Design review of a nanobody against a cupin domain-containing protein

The target was a cupin domain-containing protein from Eubacteriales: MNNVPFTLSQVRPIRDAMTVSRPSGLGYGVPVTWFSLGAGTSITPEYYDCTTLYLGGEGNGKFLLGVDGQEVSVKPGEVLYVPPKTLCGTKTDSGMIYTEIILKKENFTMNNIIKAGQPTELKNLISYEEGSIANLDIAHADNMKFVLMAFDEGTGLTPHRAPGNAILTALEGKAIIGYEGKDYELNAGESFRFDKNGLHSVTAQGKFKMSLLLVIE

The starting nanobody, numbered sequentially rather than by an antibody scheme, was: EVQLVESGGGLVQAGGSLRLSCAASGRTSIESFSGWFRQAPGKERTFVARIQGLDGSTYYADSVKGRFTISRDNAKNTVYLQMNSLKPEDTAIYYCAALFIFFTGSYKQYWGQGTQVTVSS

All structures and outcomes here were computed predictions, and none was checked by experiment.

The first variant, S32H/F33D, altered CDR1, where S32 hydrogen-bonded to the target backbone at G156 and T158, and F33 lay against target S132 and I133. The pair was expected to weaken binding greatly. No reliable bound arrangement emerged, so neither change could be singled out, and the starting design remained the parent sequence.

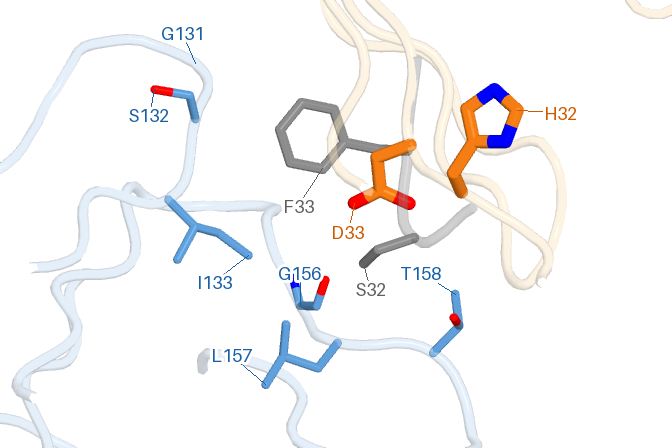
S32H and F33D near target S132, I133, G156 and T158, with old side chains gray, new ones orange and target residues blue. The close-ups each come from a single predicted structure, whose polar contacts are dashed; only those that persist from model to model count as bonds in the text.

F33N/F103D replaced the same ring beside target S132 and I133, along with a CDR3 phenylalanine that grazed target P163. In terms of predicted binding, this made the nanobody far superior to the parent sequence. N33 rested against target I133 and T155 and hydrogen-bonded to the backbone of G131. Binder S32 gained a hydrogen bond to target T158, binder R50 moved its bonds from the target backbone at G131 and G154 to E153, and binder Y107 lost its backbone bond to target N135. A small amide may have suited the exposed target backbone better than a ring, though the two changes were not separated. Both were carried forward.

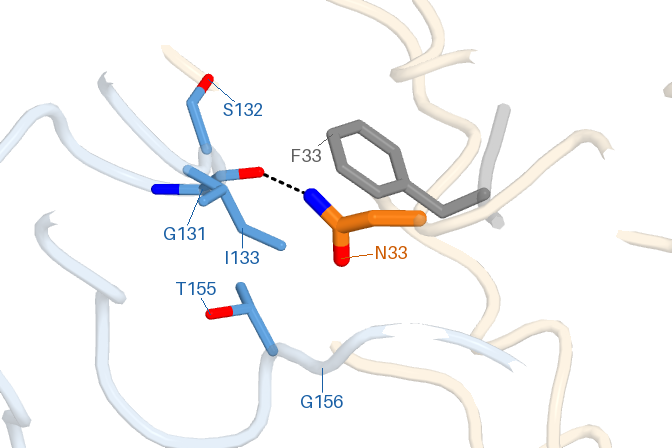
F33N beside target G131, S132, I133 and T155.

R50G/Y107V shortened two large side chains. In CDR2, R50 lay against target G131 and T155 and bonded to the E153 backbone. In CDR3, Y107 sat among target M149, L157, H160 and L212, with a hydrogen bond to H160. Modelled engagement of the target waned sharply. The variant could not be placed with confidence, plausibly because glycine and valine lacked the reach and polar groups for those contacts.

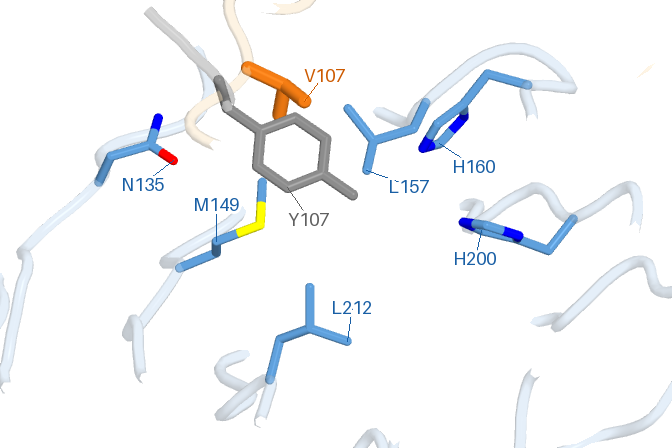
Y107V with target M149, L157, H160 and L212.

Q52G/S106D changed a CDR2 glutamine that skimmed target G154, T155 and G156, and a CDR3 serine that hydrogen-bonded to target K145. In this variant, the predicted interaction was strengthened. G52 made no lasting contact, while D106 lay against target K145 and formed a salt bridge with it. Pairing the lysine with a negative charge was a likely benefit, although removing the glutamine could also have helped. Both changes entered the parent sequence.

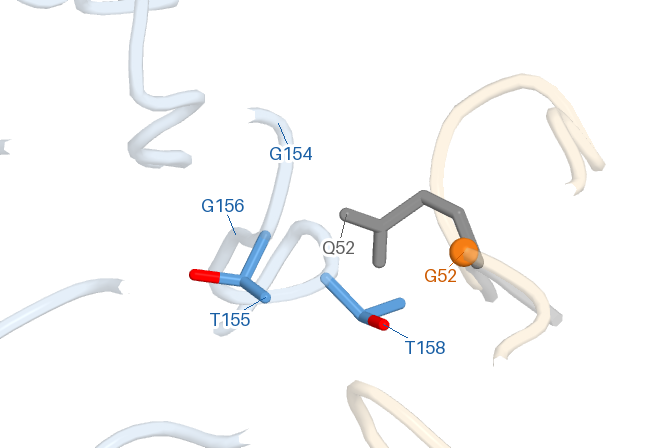
Q52G near target G154, T155 and G156.

R50M/D103L put hydrophobic residues in place of R50, which touched target G131 and T155 and now bonded to the backbone of E153 and G154, and D103, which brushed target P163. With these in place, computed binding fell steeply, and no dependable complex was obtained. Methionine could not supply arginine's hydrogen bonds, and leucine made position 103 hydrophobic again, so either might have been responsible.

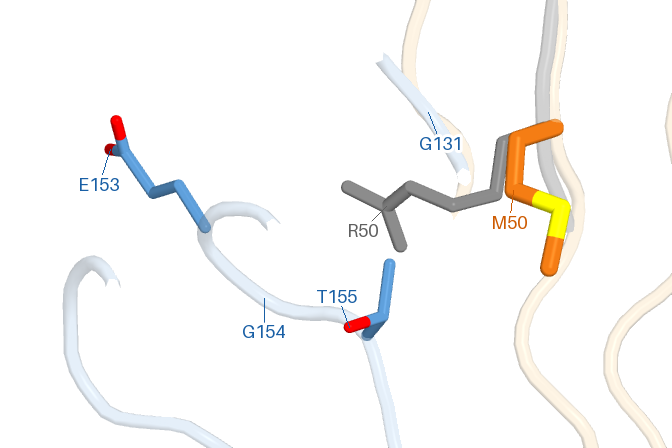
R50M, laid onto the earlier design's pose, with target G131, E153, G154 and T155.

L54R/Y107W changed a CDR2 leucine resting on target P159 and T203, and the tyrosine seated among target M149, L157, H160 and L212. Relative to the parent sequence, the result was predicted to be a much poorer binder. R54 formed a salt bridge with target D183 and a hydrogen bond with S201. W107 kept target M149 and L157 but exchanged H160 and L212 for I133 and N135. Binder L99 picked up target L157, while CDR1 lost the I30 contact and an S32 hydrogen bond with target T158, as well as the N33 bond to target G131. The larger ring may have fitted poorly and shifted the neighbouring loop.

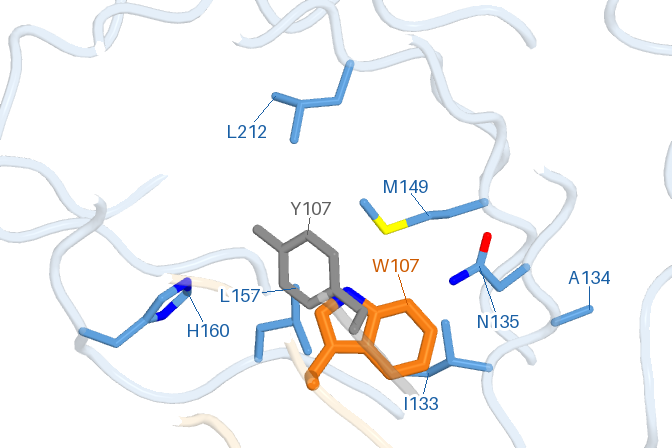
Y107W among target I133, N135, M149, L157, H160 and L212.

I101V/Q109Y lay within CDR3, where I101 contacted target L157 and H160, and Q109 lightly met target S132 and I133. The combination was expected to weaken binding substantially. V101 retained only target H160, while Y109 settled against target S132 and I133 and bonded to the I133 backbone. Binder L99 gained target I133 and binder Y107 regained its backbone bond to target N135, but binder I30 and N33 lost target T158 and I133, respectively. The added contacts apparently did not make up for the looser fit at position 101 and in CDR1.

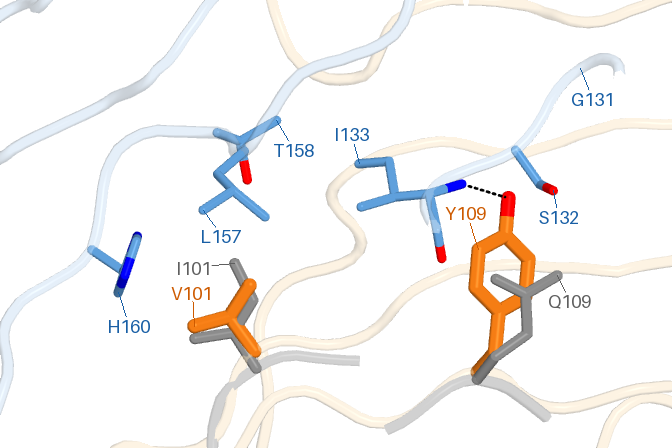
I101V and Q109Y with target S132, I133, L157 and H160.

L54R/T104A replaced the leucine on target P159 and T203 together with a CDR3 threonine at the fringe of target K145, P163, L214 and I216. In terms of modelled binding, the pair made the nanobody far inferior to the parent sequence. Its position on the target was uncertain, leaving no contacts to explain the loss.

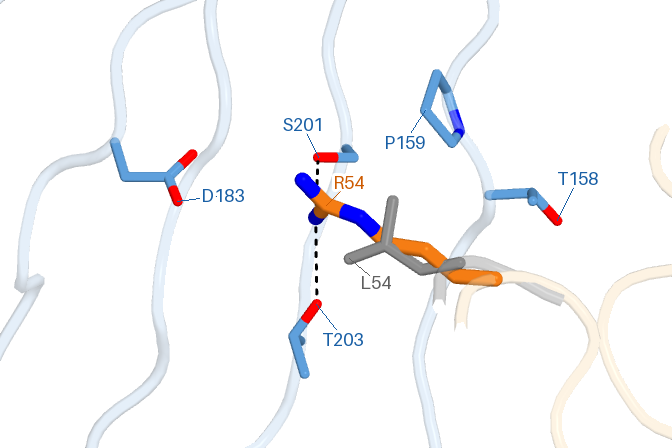
L54R near target P159, D183, S201 and T203.

L54R was then made alone, again replacing the leucine against target P159 and T203. Predicted engagement of the target intensified, and the change was kept. R54 still lay along target P159 and added a salt bridge to D183. Elsewhere, binder L99 gained target I133 and binder I30 lost target T158. Arginine probably served twice, with its aliphatic stem on the proline and its charged tip at the aspartate. This pointed to Y107W and T104A as the harmful changes in the earlier pairs, at least alongside R54.

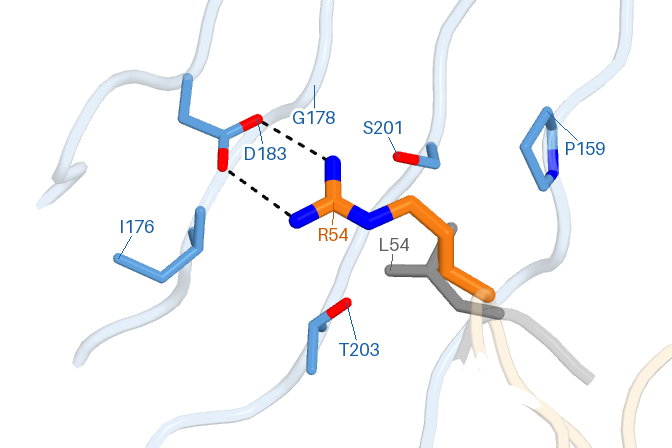
L54R with target P159, I176, D183 and T203.

S32L replaced the CDR1 serine that hydrogen-bonded to the target backbone at G156 and T158. In this variant, the computed interaction was greatly weakened. L32 contacted target L157 and H160 and made a main-chain hydrogen bond with T158. Binder N33 switched its bond from target G131 to G156, binder I30 lost target H160, and binder R54 came away from target P159. A small hydroxyl side chain seemed to fit this stretch of backbone, whereas leucine's bulk probably displaced its neighbours.

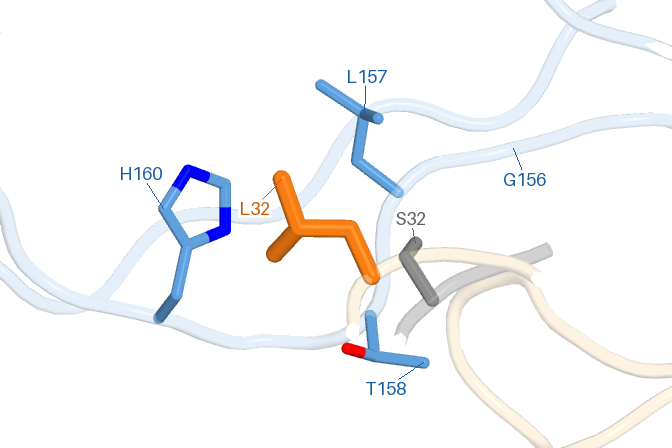
S32L beside target G156, L157, T158 and H160.

G105R added a long, charged side chain to a CDR3 glycine that only grazed target K145, P163 and L214. With G105R in place, predicted binding fell sharply, and no trustworthy bound structure resulted. Crowding, repulsion from target K145 or the loss of a loop shape that needed glycine were all possible causes.

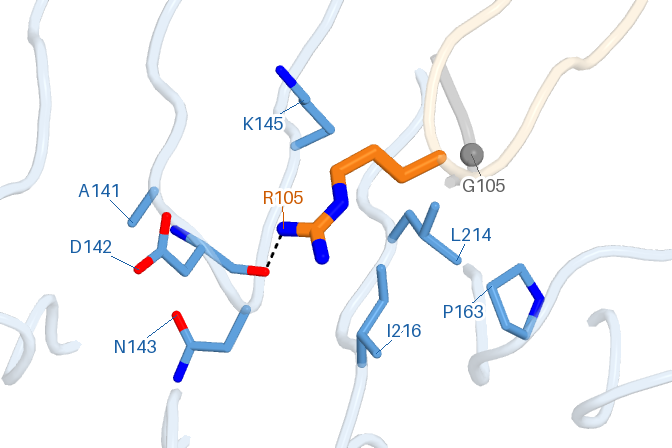
G105R near target K145, P163, L214 and I216.

G105L put a hydrophobic side chain on the same glycine, at the edge of target K145, P163 and L214. Relative to the parent sequence, it made the nanobody a much poorer binder in the prediction. L105 reached target A162, L212 and L214, and binder R50 gained a salt bridge to target D152, while binder N33 lost target I133. These contacts did not readily explain the drop. Since arginine and leucine both did badly, glycine's small size or backbone freedom was probably what mattered.

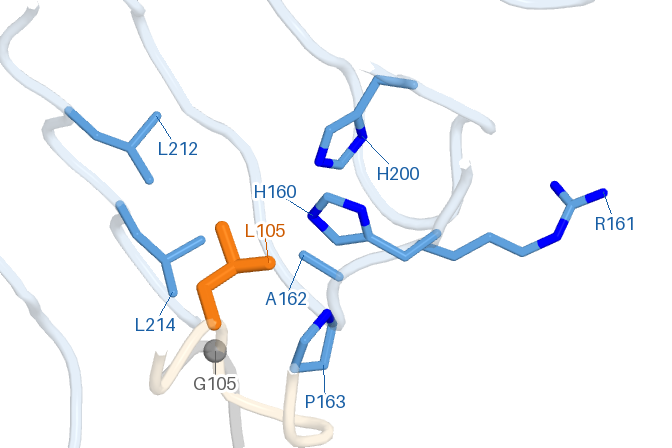
G105L with target A162, P163, L212 and L214.

T104H enlarged the threonine that lightly touched target K145, P163, L214 and I216. It was expected to weaken binding severely, and the variant had no well-defined placement. Together with the alanine result, this suggested that threonine helped to shape CDR3 despite its slight contact with the target.

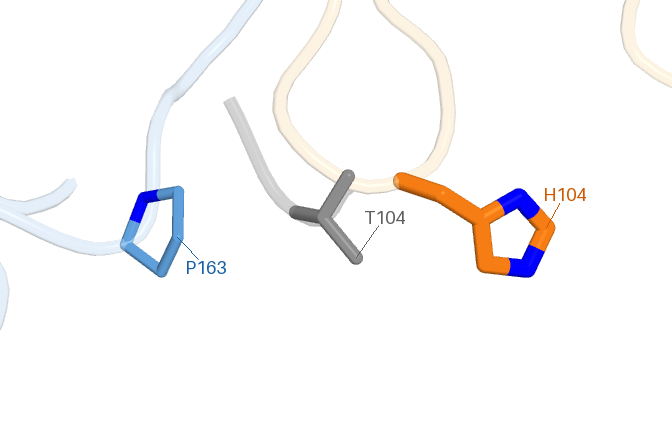
T104H near target P163.

D103F/D106Y exchanged two CDR3 aspartates for aromatic residues, with D103 brushing target P163 and D106 salt-bridged to target K145. In terms of predicted binding, this left the nanobody far inferior to the parent sequence. No convincing complex was found. Tyrosine could not keep the charge pair, and restoring F103 may have undone part of the earlier gain, but their shares were unknown.

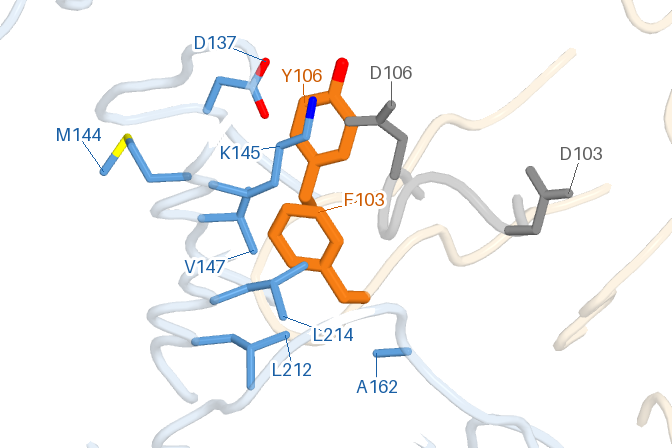
D103F and D106Y, laid onto the earlier design's pose, with target K145, A162, L212 and L214.

L99I moved the branch point of a CDR3 side chain that rested on target I133. Modelled engagement of the target waned markedly. I99 still touched target I133, binder R54 gained a hydrogen bond to target S201, and binder Y59 met target G154, but binder Y107 lost target L212. Branching nearer the backbone may have nudged the tyrosine, although the contacts explained so large a loss only weakly.

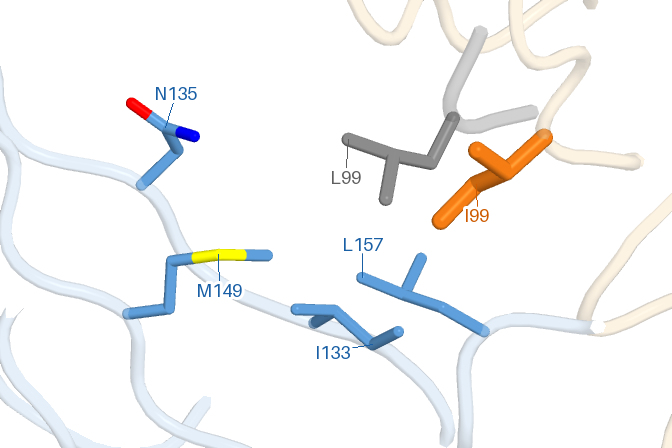
L99I with target I133, N135, M149 and L157.

G105L/D106P replaced the glycine bordering target K145, P163 and L214 and the aspartate paired with K145. In this variant, the predicted interaction was much weakened, and the nanobody could not be positioned reliably. The changes removed the salt-bridging charge and probably stiffened the loop.

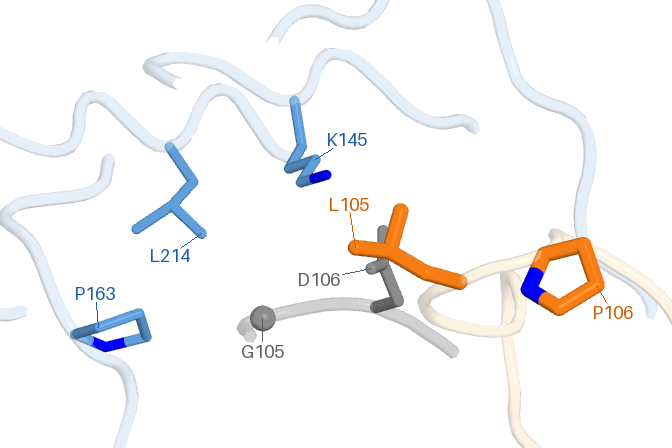
G105L and D106P, laid onto the earlier design's pose, with target K145, P163 and L214.

The best design overall carried F33N/Q52G/L54R/F103D/S106D. It was predicted to bind far better than the starting nanobody, and its interface was modelled with confidence.

Its sequence was: EVQLVESGGGLVQAGGSLRLSCAASGRTSIESNSGWFRQAPGKERTFVARIGGRDGSTYYADSVKGRFTISRDNAKNTVYLQMNSLKPEDTAIYYCAALFIFDTGDYKQYWGQGTQVTVSS

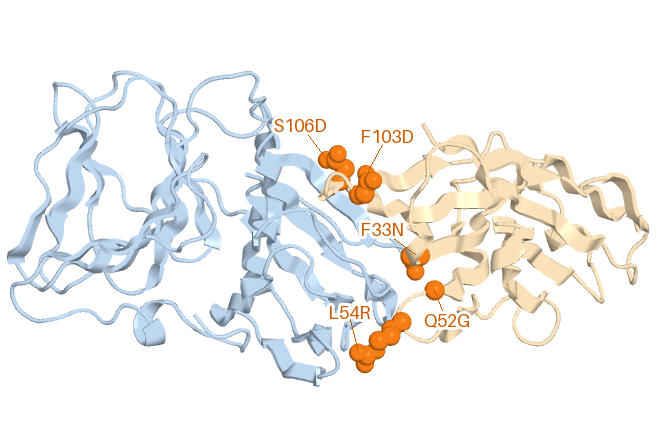
The whole final complex, with the target pale blue, the binder pale orange and side chains that differ from the start as orange spheres.

The predictions favored a binder that met the target's exposed backbone with polar side chains: binder S32 at target G156 and T158, binder N33 at target G131, and binder R50 at target E153. They favored tyrosine at binder position 107, with its ring among target M149, L157 and L212 and a hydrogen bond to H160. Hydrophobic support came from binder I30 and I101 on target H160, binder L99 on target I133, and framework residue F47 on target E130 and G131, though I30 and F47 were never varied. Complementary charges completed the interface, pairing binder R54 with target D183 and binder D106 with target K145. Of the retained changes, only L54R was shown to help alone.

The predictions disfavored bulk at binder positions 32 and 105, replacement of T104, and even isoleucine for L99. Every variant that gave up binder R50, I101, D103, D106 or Y107 also fared badly, though always with a second change present. Extra hydrophobic contact was a poor trade when it came with the loss of existing contacts in CDR1 or at binder Y107.